# Designing a nanobody against a DUF1836 protein

An arginine on a loop of the target, ringed by acidic side chains from the starting nanobody, is the landmark of this site. The target is a DUF1836 domain-containing protein from Atopobiaceae, possibly a single domain of it.

Target sequence: MRHDGGDDMGEKGQRDGGSRPLEAVSAELRARMASLHIMRIAEMPRIELYLDQVLSIVGDELSFMALPGEDLLTGSMVNNYVKQHLVPAPERRRYTRRHVATLIYVCAFKRVFSISEVKSLYDACVSRGVDVAGTYDELARVLERTVAGRFSGDGSLVRPMPLVSLLDASGAEVAPDLAELMSAGVEAVADKVFVEQTLALG

Starting nanobody: EVQLVESGGGLVQPGGSLRLSCTASGMTSDRHNRGWYRQAPGNQRELAATILSSGLPLYADSVKGRFTISRDKNTVYLQMNSLKPEDTAVYYCHLDEPVNETTEVEYWGQGTQVTVSS

Residues are numbered sequentially along each chain, not by an antibody scheme. That arginine is the target's R46, and it faces the binder's CDR3, while CDR2 lies along the target helix running through Q53, I57 and D60. All structures and binding outcomes here are computed estimates, and none has been measured. Each step mutates the parent sequence, meaning the best design so far, and is compared with it.

## CDR1, CDR2 and the base of CDR3

Q: The binder's R31, in CDR1, rests against target H37 and E43, and its L56, in CDR2, against target S56 and I57. What does R31->K/L56->D do?

A: The pair is predicted to be strongly deleterious, and no reliable binding arrangement emerges. Aspartate may be a poor fit beside the target's hydrophobic I57 and acidic D60, but the two mutations cannot be judged separately.

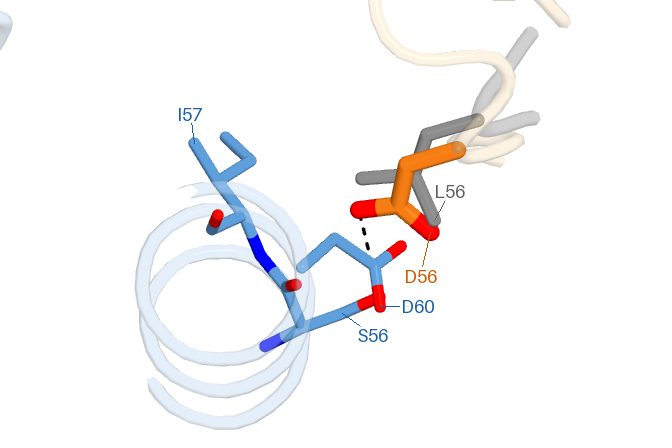
L56->D is shown near target S56, I57 and D60, with the old side chain gray, the new one orange and target residues blue. Only one of the repeated predictions is pictured each time, with dashes for its possible hydrogen bonds; the description keeps to bonds found in a majority of the models.

Q: In CDR2, L52 lies on target P45, S54 hydrogen-bonds to target D60, and L56 covers target S56 and I57. How does L52->P/S54->A/L56->I fare?

A: It scores far below the parent sequence, and the binder's placement becomes uncertain. Alanine lacks the hydroxyl that reached D60, and proline restricts the backbone; either could contribute.

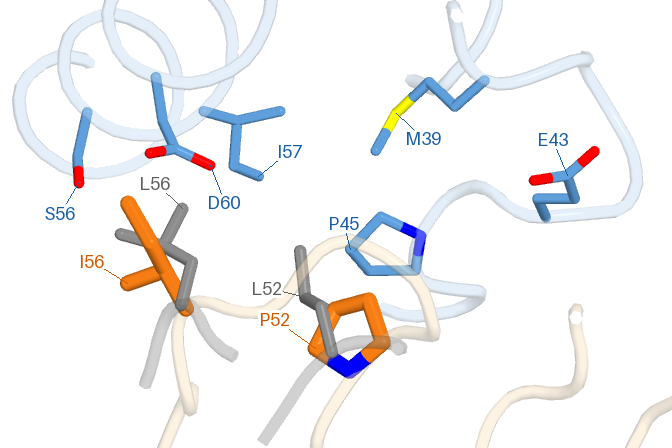
L56->I and L52->P are shown with target P45, S56, I57 and D60.

Q: The binder's D96, in CDR3, forms a salt bridge with target R46, while R31 meets target H37 and E43. What follows from R31->N/D96->Y?

A: The predicted effect is strongly negative, again without a trustworthy model of the complex. Both mutations remove a charge near an oppositely charged target residue, a plausible cause.

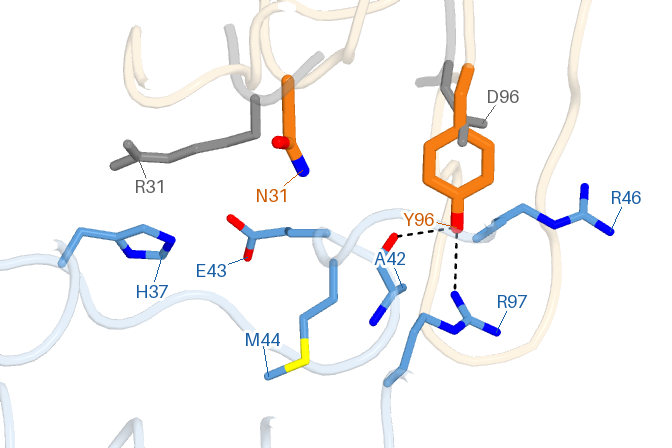
D96->Y and R31->N are shown with target H37, E43 and R46.

Q: Y59, in CDR2, hydrogen-bonds to target Q53 through its backbone. What about Y59->Q?

A: The mutant is predicted to bind worse. Q59 only grazes Q53. Since glutamine offers the same backbone, the tyrosine ring may help hold this segment in position.

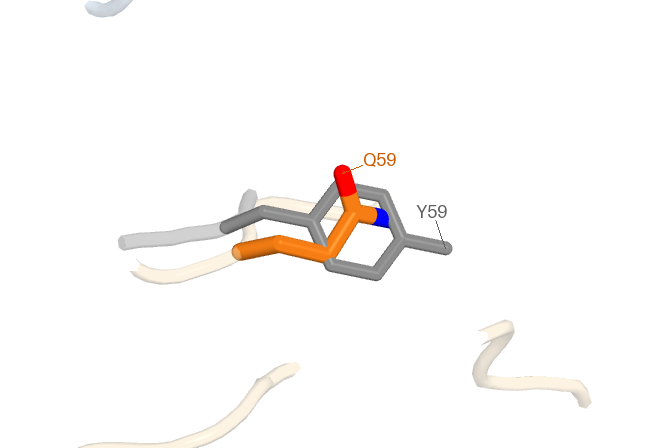
Y59->Q is shown with no target residue close enough to be drawn.

## The CDR3 loop

Q: The binder's T103 just brushes target A42. What happens with T103->P?

A: It is computed to be unfavorable. P103 has no lasting contact with the target, and the binder's E101 loses its salt bridge to target R141. Proline probably alters the loop's shape.

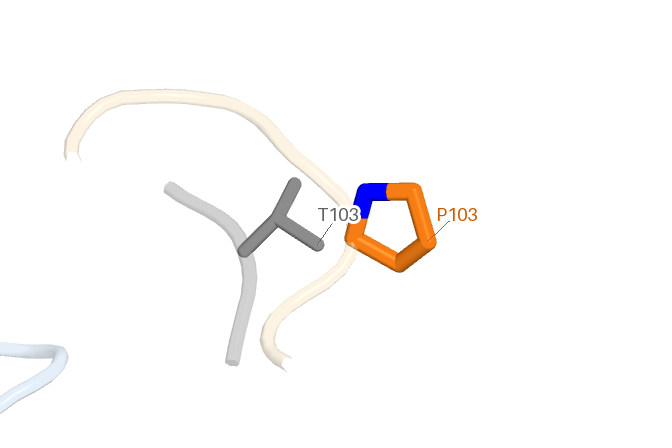
T103->P is shown with no target residue near enough to appear.

Q: The binder's P98 sits against target A42. What is the effect of P98->R?

A: It is predicted to be highly deleterious, leaving no dependable docked structure. A long cationic side chain may be too bulky here, and may be repelled by the target's nearby arginines.

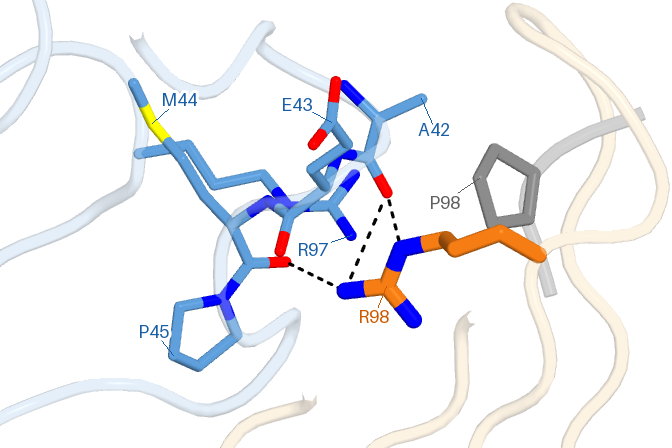
P98->R is shown with target A42, E43, P45 and R97.

Q: The binder's E97 makes no consistent target contact, and P98 touches target A42. How does E97->D/P98->A compare?

A: It is predicted to be beneficial and becomes the parent sequence. D97 still stays off the target, while A98 nestles against both A42 and E43. A small, less constrained residue may let the loop settle closer, though D97 could also help indirectly.

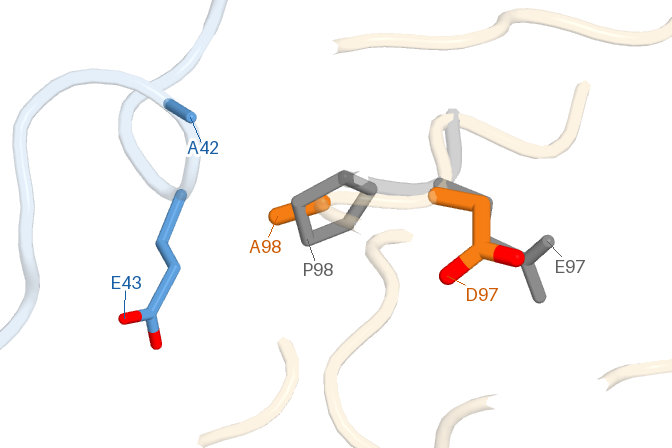
P98->A and E97->D are shown with target A42 and E43.

## The margins of the interface

Q: The binder's S53, in CDR2, lightly touches target E43, and V105, in CDR3, skims target R46. What does S53->V/V105->Y bring?

A: It scores far below the parent sequence. V53 has no stable target contact, and Y105 still only skims R46. The binder's A98 leaves target A42, and its framework D61 leaves target Y50. The added bulk seems to disturb neighbors without making useful contacts.

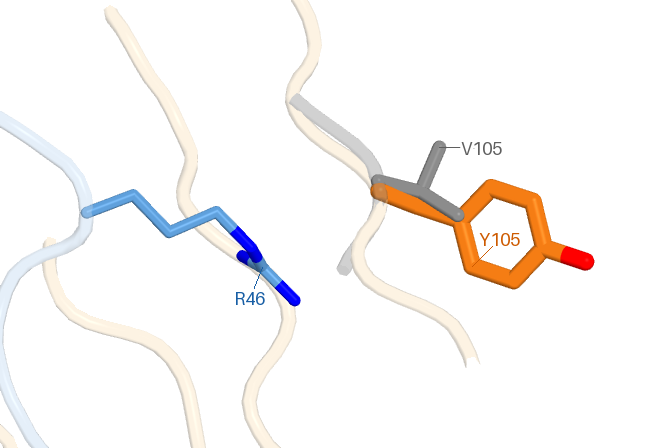
V105->Y is shown beside target R46, with the old binder laid onto the new pose.

Q: The binder's Y59 has its backbone bond to target Q53, and N100, in CDR3, has no regular partner. What about Y59->Q/N100->K?

A: The pair is computed to be very unfavorable. Q59 keeps the backbone bond this time and K100 finds no partner, but the binder's L58 and D61 lose target P45 and Y50, respectively. Keeping that bond is evidently not enough, although the lysine may share the blame.

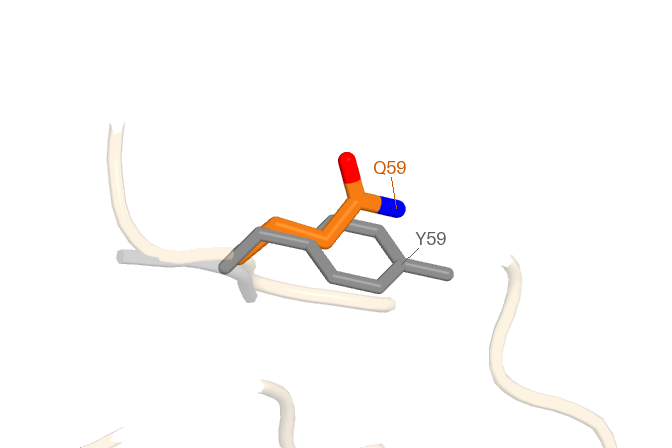
Y59->Q is shown without target residues, as none lies close enough.

Q: The binder's L56 now covers target S56, I57 and D60, while E101 and E106 form salt bridges with target R40 and R46, respectively. What does L56->I/E101->D/E106->Q do?

A: The design is predicted to bind much worse. D101 retains the R40 bridge, but Q106 touches R46 without a charge to pair with it. I56 loses target S56, and the binder's S54 loses its hydrogen bond to D60. New contacts from binder L52 to target I57 and binder D61 to target Y50 apparently do not compensate.

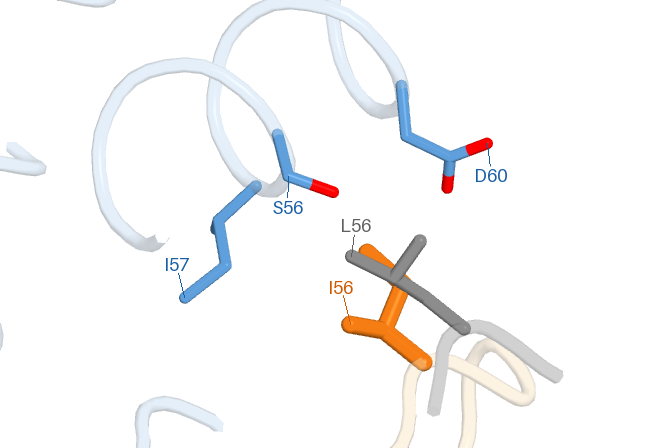
L56->I is shown with target S56, I57 and D60.

Q: In the parent sequence, R31 leans on target H37. How does R31->Q fare alone?

A: The predicted effect is strongly negative. Q31 lies against target E43 instead. Arginine's reach, or its positive charge near that glutamate, probably matters.

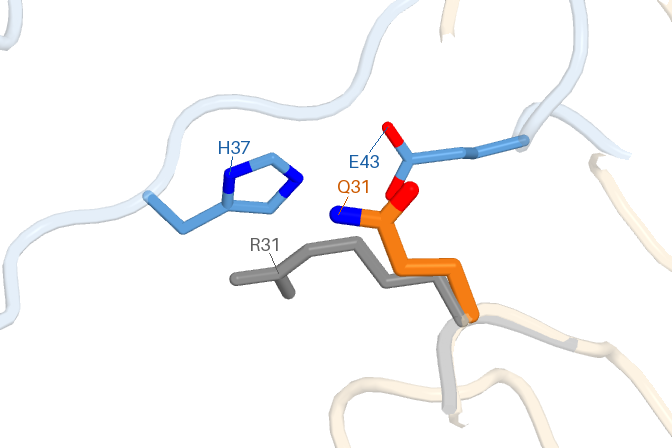
R31->Q is shown with target H37 and E43.

## CDR3 around target R40, A42 and R46

Q: The binder's E104 touches target A42 and forms salt bridges with target R46 and R97. What happens with E104->S?

A: It scores above the parent sequence and is carried forward. S104 hydrogen-bonds to the backbone of A42 and to R46, which it also engages through its own backbone. The salt bridges go, as do the binder's L58 contact with target P45 and A98 contacts with target A42 and E43. Close hydrogen bonding may suit this spot better than a long acidic side chain.

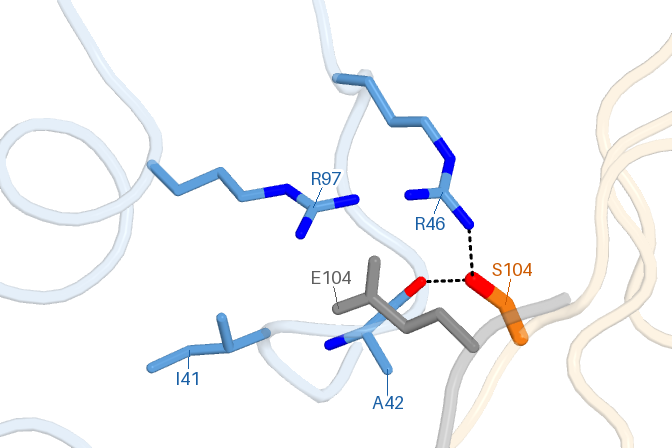
E104->S is shown with target I41, A42, R46 and R97.

Q: The binder's D96 still pairs with target R46. What does D96->N do?

A: It is predicted to be strongly deleterious. N96 hydrogen-bonds to the backbone of target A42 instead, and the binder's S104 loses its backbone bond to R46, although A98 regains target E43. Asparagine is nearly the same size as aspartate, so the lost charge is the likely cause.

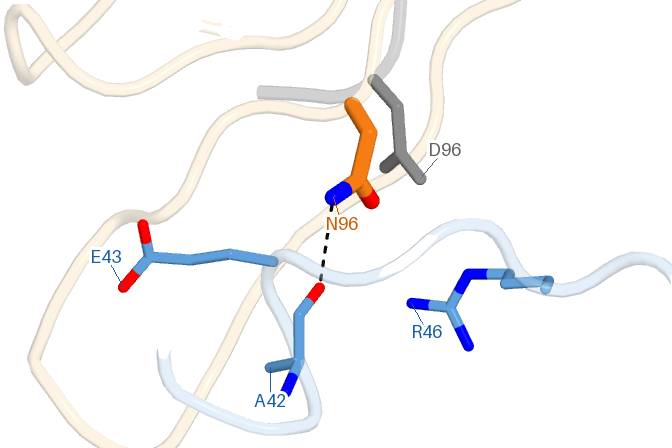
D96->N is shown with target A42, E43 and R46.

Q: With binder Y59 bonded to target Q53 and D96 bridged to target R46, what follows from Y59->L/D96->V?

A: The pair is computed to be highly unfavorable. L59 keeps the backbone bond, but V96 lies on target E43 and the binder shifts. Its L52 moves from target P45 to M39, E101 gains contacts with target R40 and R141, and S104 loses some of its hydrogen bonding to A42 and R46. The shift may reflect losing the anchor on R46.

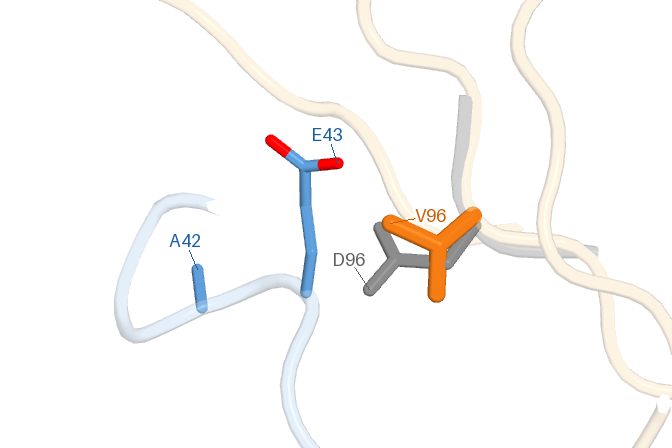
D96->V is shown with target A42 and E43, the old binder laid onto the new pose.

Q: The binder's D96 and E101 bridge to target R46 and R40, respectively, and S104 hydrogen-bonds to target A42 and R46. What about D96->E/E101->G/S104->V?

A: It scores far below the parent sequence. E96 touches R46 without a salt bridge, G101 only brushes R40 and A42, and V104 meets A42 and R46 without hydrogen bonds. Binder L58 regains target P45, but the combined polar losses probably dominate. An acid at 96 may also need the right length.

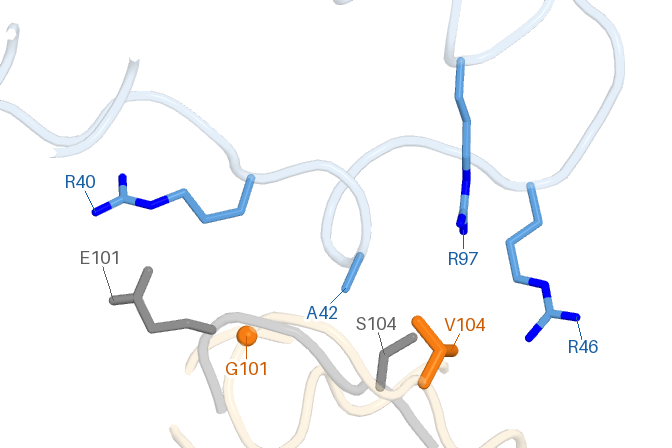
S104->V and E101->G are shown with target R40, A42, R46 and R97.

Q: The binder's H32, in CDR1, and N100 have no persistent target contacts, while E101 pairs with target R40. How does H32->V/N100->T/E101->D fare?

A: It is predicted to bind better and becomes the parent sequence. V32 stays off the target and T100 grazes A42. D101 keeps the R40 bridge, lies against target R40 and D137, and forms a backbone-to-backbone hydrogen bond with A42. Binder A98 regains A42 and E43, while R31 leaves target H37 and S104 loses its bond to A42. The loop may sit more snugly, but E101->D also appeared in an unfavorable combination and cannot take sole credit.

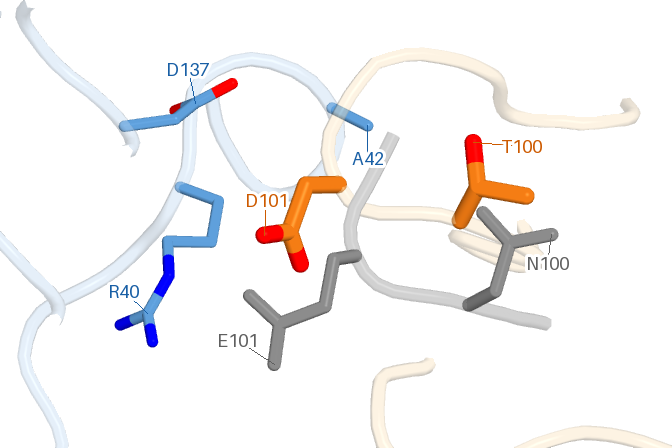
E101->D and N100->T are shown with target R40, A42 and D137.

## What this target wants

The best design carries H32->V/E97->D/P98->A/N100->T/E101->D/E104->S. It is predicted to bind far better than the start, with a confidently modelled interface.

Final nanobody: EVQLVESGGGLVQPGGSLRLSCTASGMTSDRVNRGWYRQAPGNQRELAATILSSGLPLYADSVKGRFTISRDKNTVYLQMNSLKPEDTAVYYCHLDDAVTDTTSVEYWGQGTQVTVSS

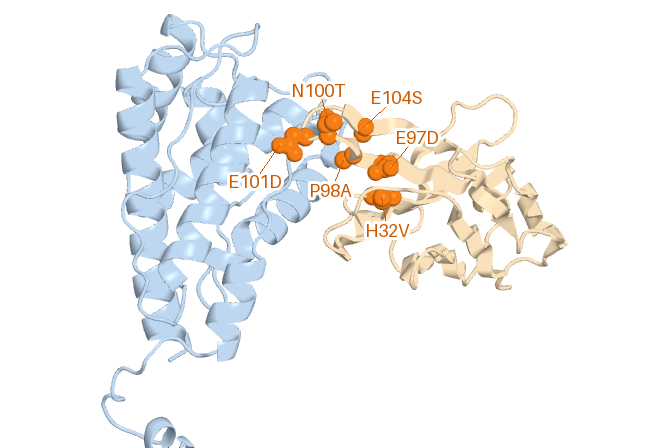
The final complex is shown with the target pale blue, the binder pale orange and side chains that differ from the start as orange spheres.

The predictions favor a CDR3 that meets the target's arginines with well-placed polar groups. Binder D96 and E106 pair with R46, with the clearest evidence for aspartate at 96. Serine at 104 adds hydrogen bonds to R46, an acid at 101 pairs with R40, and a small residue at 98 fits against A42 and E43.

Elsewhere, they favor keeping the binder's R31, which forms a salt bridge with target E43 in the final model, and Y59 beside target Q53. Binder L52, L56 and L58 give hydrophobic cover to target P45 and I57, and S54 bonds to target D60, though these positions are never tested singly. Binder N33 bonds to the backbone of target E43, framework Y37 and L47 meet target I47, and K64 pairs with target D52.

The predictions argue against neutralizing the binder's D96, putting glutamine at 31 or 59, arginine at 98 or proline at 103, and adding bulk at 53 and 105 together.